Student: The target is the probable chemoreceptor glutamine deamidase CheD from Desulfovibrionales.

Target sequence: MIVPTQAVDGLEDCRELPHDYLLVGQGGVYAAPTLVQTVLGSCVSVTMYCAKYRWGGIFHALLPRIGDFPGSRSSGDQYRYVDSSIWSLLREFAKAGISAKSLECKVFGGASPLHQNCDASAGNRNVQVAMEVLANEGVTVSASSVGGYGGRKLFFRTDTGLILQKRFQVKTCRDCGS

Starting minibinder sequence: KEFKLKNDDEYIIIDAERDGNTVYLDILEIDKETGIETPGDLEMSLESAKFLFLPLNFLDLSKEDSERVIREIEKM

Backbone model:
């Protein structure tokens, strides 16, 4: 299997940027240039980038749909679920006058563990919901790295849309950084 | 130049080459438990390559290993 060389521009400028570690259930739109890092197993991240304004949005969601799981919701859980995360990012962009059609959108995550210690379909459900909700909202996904057994460590530069991804093997549900 | 490194989860082999201000990294990550290999090739400026190792620590290396790789790449 031949792997093409990936050209990576602009990492050196990141020395002056804030570095934000995005944990499970976190997300937001960054109007100021930021280098965001997150680690995904079965969880899903969606990146949204507006080149005109140089704004980037990202979240790290654990569960597919806010209304589908029994039990109580706690206040402030908007980025814990894929569907509500997408809606929250789009709402923040819309407040700034940035339409969904102007966003470059990418989807990452949804891996299954190699050693089946948890529900392997959780990652698949997260990805399915992400793609469904993005399509319903008129957001075109320009690229994705989803599913399979490989986890992802992502670095996202919000003002350029740069993504650097490292793959690793997901051995347990806890390997996703949640 | 070849580096044979490891982190908690992986053996890591890096073949680094440099042409002026451009660094080429041929990276092979080998999972210690499964033996599954993940190849990757990166091309970047010297300063981006240094940042990739510290402070970004893309490959989850010790600080000492990252510093050594940076020093060796700078010498190239």
């Amino acid at each position: 299997m031949i792997v093409p060389t990936q050209a990576v521009d602009g990492l050196e400028d990141c020395r002056e940027l804030p570095h934000d570690y995005l944990l499970v259930g976190q997300g937001g739109v960054y109007a100021a240039p930021t280098l965001v890092q997150t680690v995904l197993g079965s969880c899903v991240s969606v990146t949204m980038y507006c080149a005109k304004y140089r704004w980037g949005g990202i979240f790290h969601a654990l569960l597919p749909r806010i209304g589908d799981f029994p039990g109580s919701r706690s206040s402030g859980d908007q980025y814990r679920y894929v569907d509500s995360s997408i809606w929250s990012l789009l709402r923040e962009f819309a407040k700034a006058g940035i339409s969904a059609k102007s966003l470059e959108c990418k989807v990452f995550g949804g891996a299954s563990p190699l050693h089946q210690n948890c529900d392997a379909s959780a990652g698949n459900r997260n990805v399915q919901v992400a793609m469904e909700v993005l399509a319903n909202e008129g957001v075109t996904v320009s690229a994705s790295s989803v599913g399979g057994y490989g986890g992802r460590k992502l670095f996202f530069r919000t003002d350029t849309g740069l993504i650097l991804q490292k793959r690793f093997q997901v051995k347990t549900c806890r390997d996703c950084g949640s | 130049k070849e580096f044979k490194l490891k982190n908690d989860d992986e053996y890591i082999i890096i073949d680094a080459e440099r042409d002026g201000n451009t660094v080429y990294l041929d990276i092979l990550e080998i999972d210690k438990e499964t033996g599954i290999e993940t190849p990757g090739d990166l091309e970047m400026s010297l300063e981006s390559a240094k940042f990739l190792f510290l402070p970004l620590n893309f490959l989850d290396l010790s600080k000492e290993d990252s510093e050594r790789v940076i020093r060796e790449i700078e010498k190239m």

Tutor: All structures and binding changes here are computational predictions, not experimental observations.

Student: What does the binder mutation T38F do to the interaction?

Tutor: It is predicted to tighten it. On the binder's fourth strand, Thr38 rests against the target's Arg167, while Phe38 also reaches Gly150, Phe168 and Gln169. The ring probably buries more surface, outweighing a lost contact between binder Ile36 and target Gln169. This mutant becomes the parent sequence.

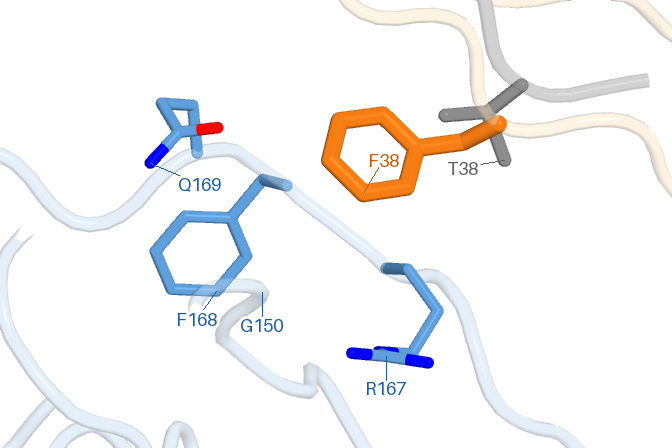
T38F is shown with the old side chain gray, the new one orange, and target Gly150, Arg167, Phe168 and Gln169 blue. These views use one predicted model apiece and draw its polar contacts as dashes; the discussion ignores those that don't recur across predictions.

Student: Can D41T/N57L out-bind the parent sequence?

Tutor: No, it is predicted to fall far short, with no reliable bound structure. Binder Asp41 touches target Thr5 and pairs backbones with Gln6, while the binder's loop residue Asn57 grazes target Lys153. Either replacement could be responsible.

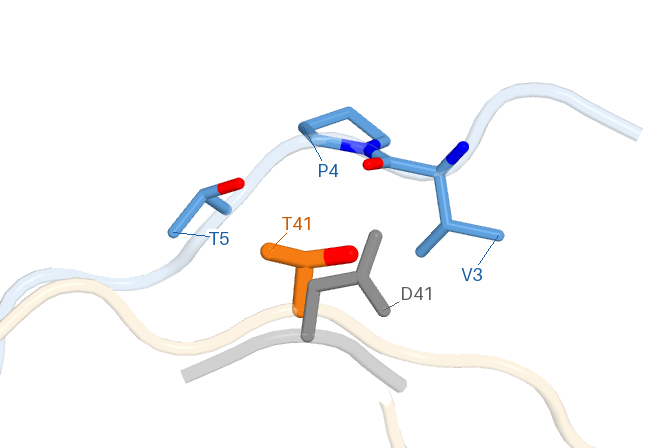
D41T is overlaid on the parent's pose near target Val3, Pro4 and Thr5.

Student: Is binding impaired by F38Y/L56E?

Tutor: Yes, severely, in the prediction, and the binder's placement becomes uncertain. Its loop residue Leu56 lies against target Leu11 and Phe155, where burying a carboxylate would probably be costly. The hydroxyl added at position 38 may also interfere.

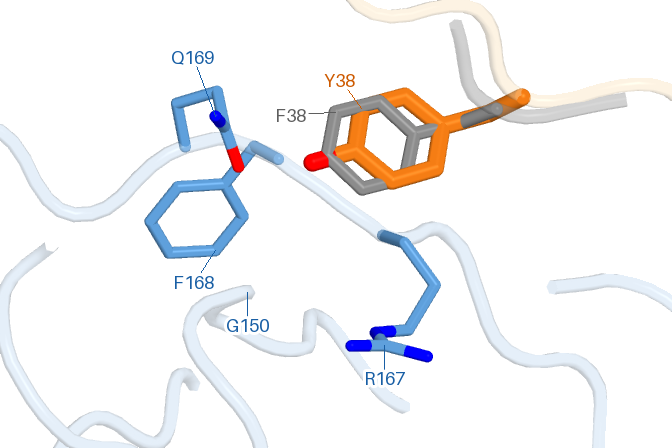
F38Y appears beside target Gly150, Arg167, Phe168 and Gln169.

Student: Would E10Y/F51W be preferred for engaging the target?

Tutor: No, the parent sequence is expected to bind far better, and the mutant has no dependable pose. Tyrosine cannot keep binder Glu10's salt bridge to target Lys166. Tryptophan may be too bulky where Phe51, on the binder's first helix, meets target Leu11, Glu12, Cys14 and Arg15.

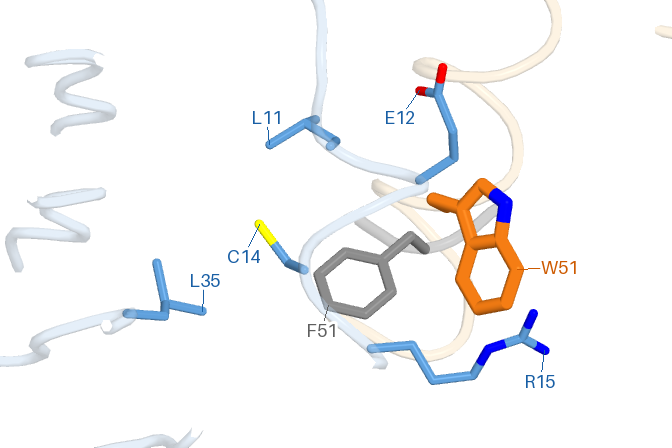
F51W is drawn with target Leu11, Glu12, Cys14, Arg15 and Leu35.

Student: Say the binder carries F38Y/M44V. Gain, loss, or no real change?

Tutor: A large predicted loss, without a convincing complex. Both mutations alter fourth-strand contacts: Phe38's with the target patch around Phe168, and Met44's with target Val8. This pair alone cannot separate their effects.

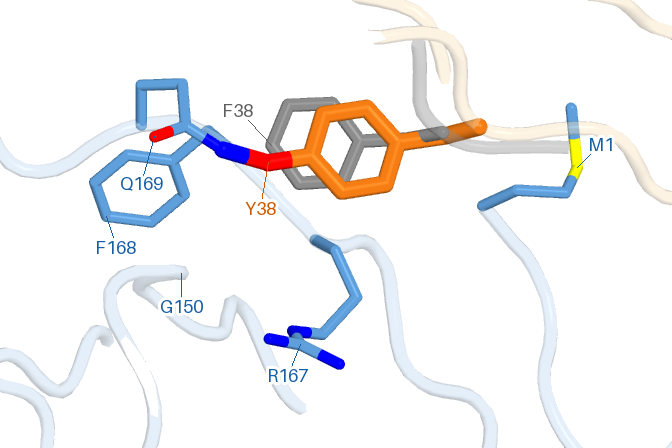
F38Y is shown among target Met1, Gly150, Arg167, Phe168 and Gln169.

Student: Does G40Q/L52R represent an improvement in binding?

Tutor: No, a large computed regression that leaves the pose unresolved. Binder Gly40 has no steady partner, but Leu52 on the helix sits against target Leu11. Putting a charge into that hydrophobic contact is the likelier problem.

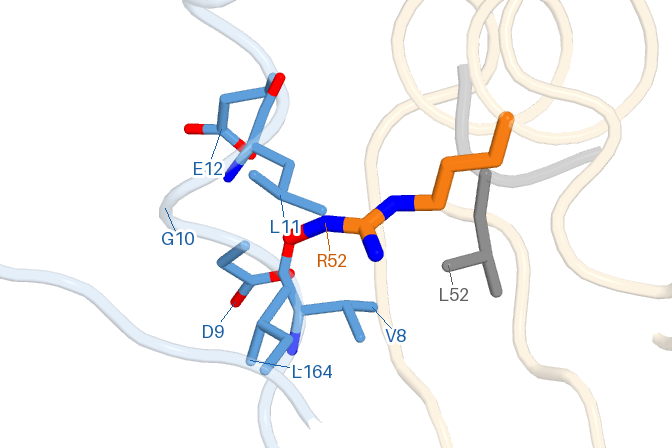
L52R appears near target Val8, Leu11, Glu12 and Leu164.

Student: What does L42P/E47R/L52I do to the interaction?

Tutor: It loosens it greatly in the model, leaving no trustworthy arrangement. Proline may distort the strand where binder Leu42 meets target Gln6. Arginine reverses the charge of binder Glu47, which pairs with target Arg15, and isoleucine reshapes the side chain facing target Leu11.

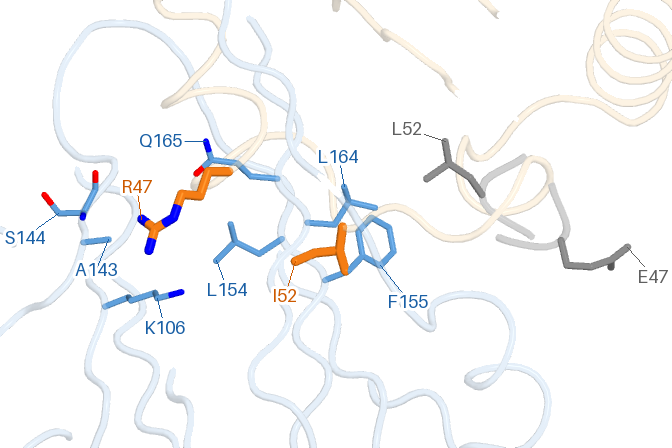
L52I and E47R are overlaid on the parent's pose, with target residues including Lys106, Phe155 and Leu164.

Student: Can F38K/N57F out-bind the parent sequence?

Tutor: No, its predicted binding falls far short, with no clear docking position. Lysine probably cannot replace the flat ring lying against target Gly150 and Phe168, though the new bulk near target Lys153 may also matter.

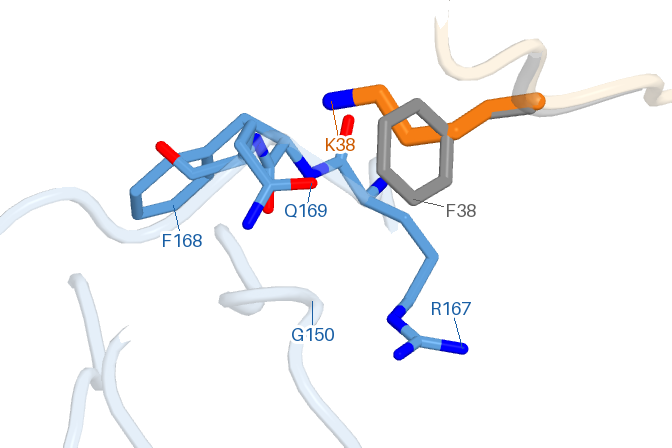
F38K is laid onto the parent's pose beside target Gly150, Arg167, Phe168 and Gln169.

Student: Is binding impaired by T34W?

Tutor: Yes, heavily, according to the prediction, which gives no reliable complex. Binder Thr34 sits in a loop and only brushes target Leu114 and Gln169. Tryptophan may not fit, but those faint contacts do not explain so large an effect.

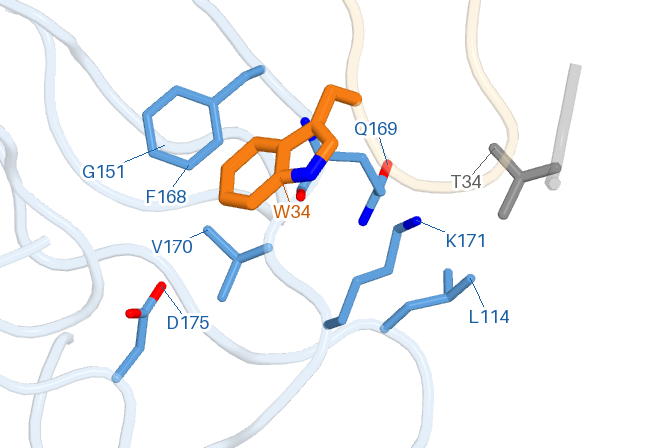
T34W is overlaid on the parent's pose near target Leu114, Gln169 and Lys171.

Student: Would F38L/P39M be preferred over the parent sequence?

Tutor: No, the parent is predicted to bind much better, and the mutant's pose is doubtful. Leucine may cover less of the target than Phe38 does. Replacing binder Pro39 also removes a rigid residue resting on target Val3.

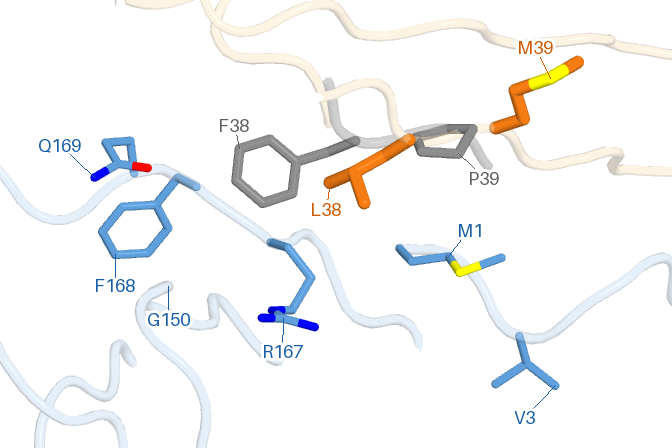
F38L and P39M are drawn with target Met1, Val3, Gly150 and Arg167 through Gln169.

Student: Suppose we introduce D41E/F51L/L52R. Gain, loss, or no real change?

Tutor: A steep computed loss, with no settled binding mode. D41E keeps the charge beside target Thr5. The other mutations shrink one hydrophobic partner of target Leu11 and give another a charge, making them the stronger suspects.

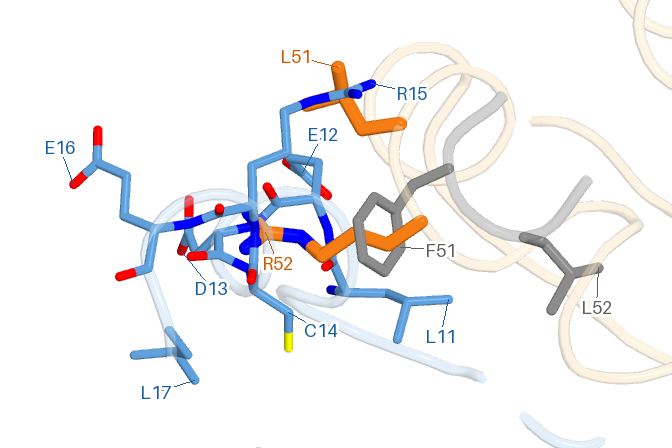
F51L and L52R are laid onto the parent's pose beside target Leu11 through Leu17.

Student: Is M44V alone an improvement?

Tutor: No, a predicted regression. Valine still touches target Val8, but binder Leu56 loses its contact with target Leu11, so the shorter side chain may shift nearby packing. The loss is milder than with F38Y/M44V, suggesting that tyrosine adds harm there.

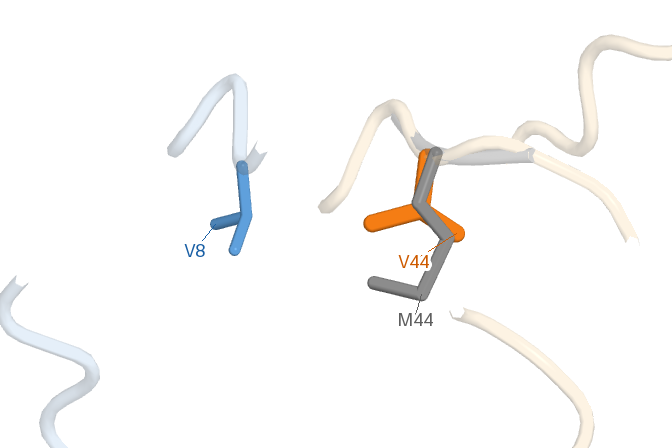
M44V is shown beside target Val8.

Student: What does E29T/I36T/D41E do to the interaction?

Tutor: It tightens the modelled interaction. Binder residue 36 trades a contact with target Leu114 for packing and a hydrogen bond with Gln169. Binder Glu41 keeps the backbone pairing with target Gln6 and adds a hydrogen bond to Thr5, perhaps through its longer reach.

On the binder's third strand, Thr29 gives up a salt bridge and only grazes target Lys166 and Arg167. Meanwhile, binder Glu33 and Leu59 gain contacts with target Lys171 and Lys166, respectively. No single mutation can take the credit, and all three join Phe38 in the parent sequence.

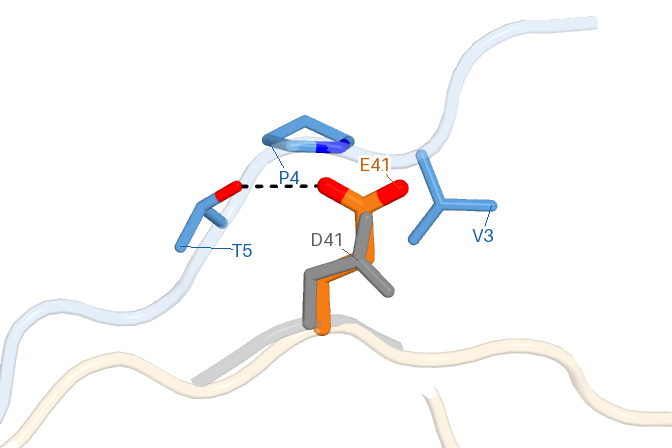
D41E appears with target Val3, Pro4 and Thr5.

Student: Can T29R/E41D/F58M out-bind this new parent sequence?

Tutor: No, it falls far short in the prediction and lacks a credible pose. The binder's loop residue Phe58 nestles against target Phe155, Leu164, Gln165 and Lys166, a site methionine may fill poorly. Arg29 could repel target Lys166 and Arg167, while Asp41 probably forfeits the hydrogen bond to target Thr5.

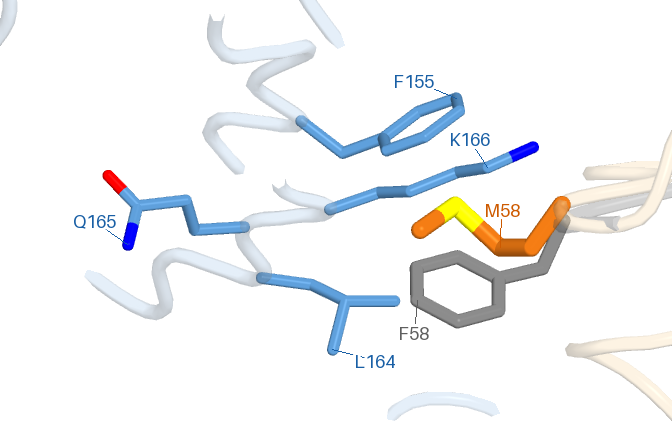
F58M is drawn with target Phe155, Leu164, Gln165 and Lys166.

Student: Is binding impaired by L42Q/L56K/F58Y?

Tutor: Yes, predicted binding is badly impaired, with no well-defined complex. All three mutations add polarity to packing side chains. Binder Leu56 and Phe58 share target Phe155, whose nonpolar surface probably offers little compensation for burying a charge or hydroxyl.

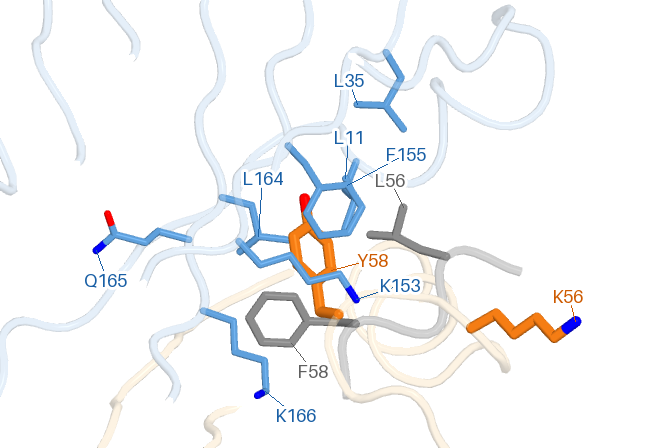
F58Y and L56K are overlaid on the parent's pose near target Leu11, Phe155, Leu164 and Lys166.

Student: Would L42F/S48E be preferred for engaging the target?

Tutor: No, the parent sequence is expected to bind far better, and the mutant cannot be placed reliably. Ser48 on the binder's helix hydrogen-bonds to the backbone of target Leu11 and Glu12. Glutamate may crowd that spot and repel Glu12, while Phe42 adds bulk beside target Gln6.

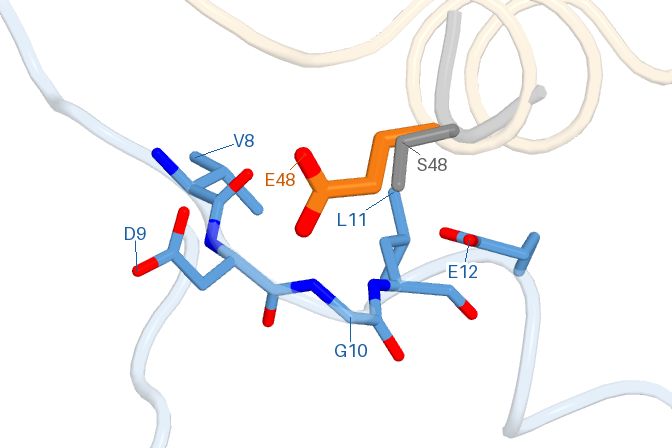
S48E is laid onto the parent's pose beside target Val8 through Glu12.

Student: Say we put in E47Y/F58E. Gain, loss, or no real change?

Tutor: A large predicted loss, with the bound arrangement uncertain. Swapping Phe58's ring for a carboxylate probably undermines packing against target Phe155 and Leu164. Replacing binder Glu47, which touches target Glu12, could contribute.

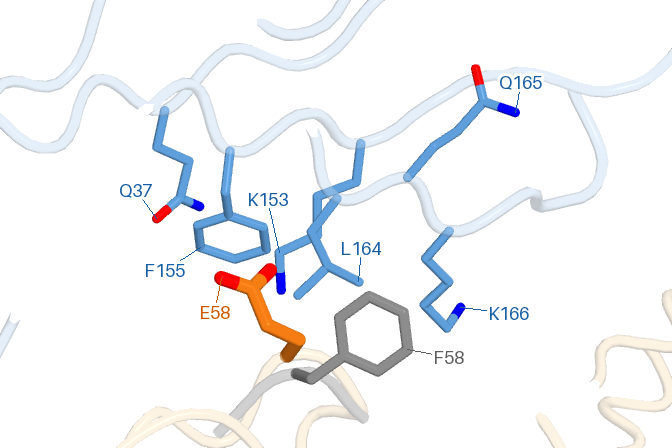
F58E is overlaid on the parent's pose near target Lys153, Phe155, Leu164 and Lys166.

Student: Does G40Q/N57D represent an improvement in binding?

Tutor: Yes, a predicted improvement, and both mutations are kept. Binder Gly40 only skims target Val3, whereas Gln40 hydrogen-bonds to the backbone of target Gln165. Binder residue 57 goes from grazing target Lys153 to bonding with it through its own backbone, and aspartate's charge may suit that neighbor. Neither effect is isolated, but the result points toward Leu52's replacement as the trouble in G40Q/L52R.

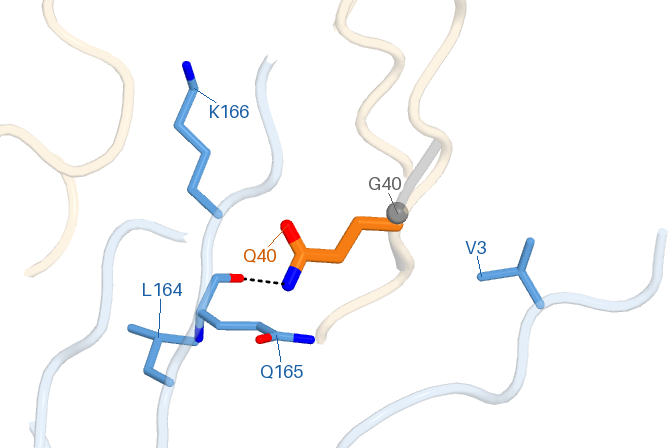
G40Q appears with target Val3, Leu164, Gln165 and Lys166.

Student: Which design is best overall?

Tutor: The one carrying E29T/I36T/T38F/G40Q/D41E/N57D. It is predicted to bind far better than the start, with a confidently modelled interface.

Final sequence: KEFKLKNDDEYIIIDAERDGNTVYLDILTIDKETGTEFPQELEMSLESAKFLFLPLDFLDLSKEDSERVIREIEKM

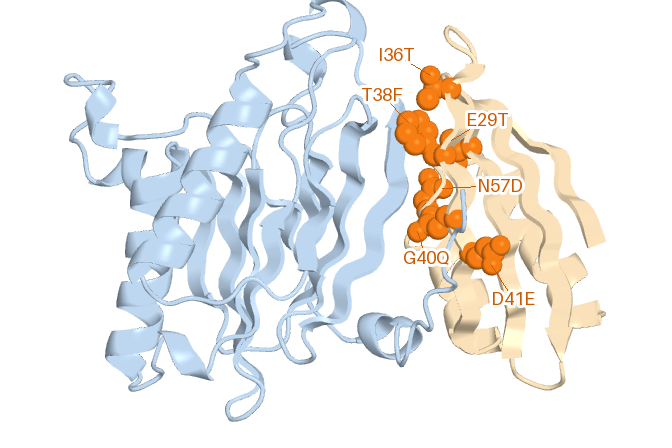
The final complex shows the target in pale blue and the binder in pale orange, with side chains changed from the start as orange spheres.

Student: So what does this target want from a binder?

Tutor: The predictions favor a strand whose positions 41 and 43 pair backbones with target Gln6 and Val8, supported by hydrophobic side chains. Binder Phe38, against target Gly150 and Arg167 through Gln169, is the only gain traced to a single mutation. Binder Met44 covers target Val8, binder Phe51, Leu52 and Leu56 surround target Leu11, and binder Phe58 meets target Phe155 and Leu164.

Around these, they favor hydrogen-bonding residues: binder Thr36, Gln40, Glu41, Asp57 and a small Ser48. The binder's acidic Glu10, Asp31, Glu33 and Asp60 complement target Lys153, Lys166 and Lys171.

They disfavor tryptophan at binder position 34 and valine at 44. Charges at 38, 48, 52, 56 or 58, and substitutes for the three interface phenylalanines, also look risky, although that evidence comes from combined mutations.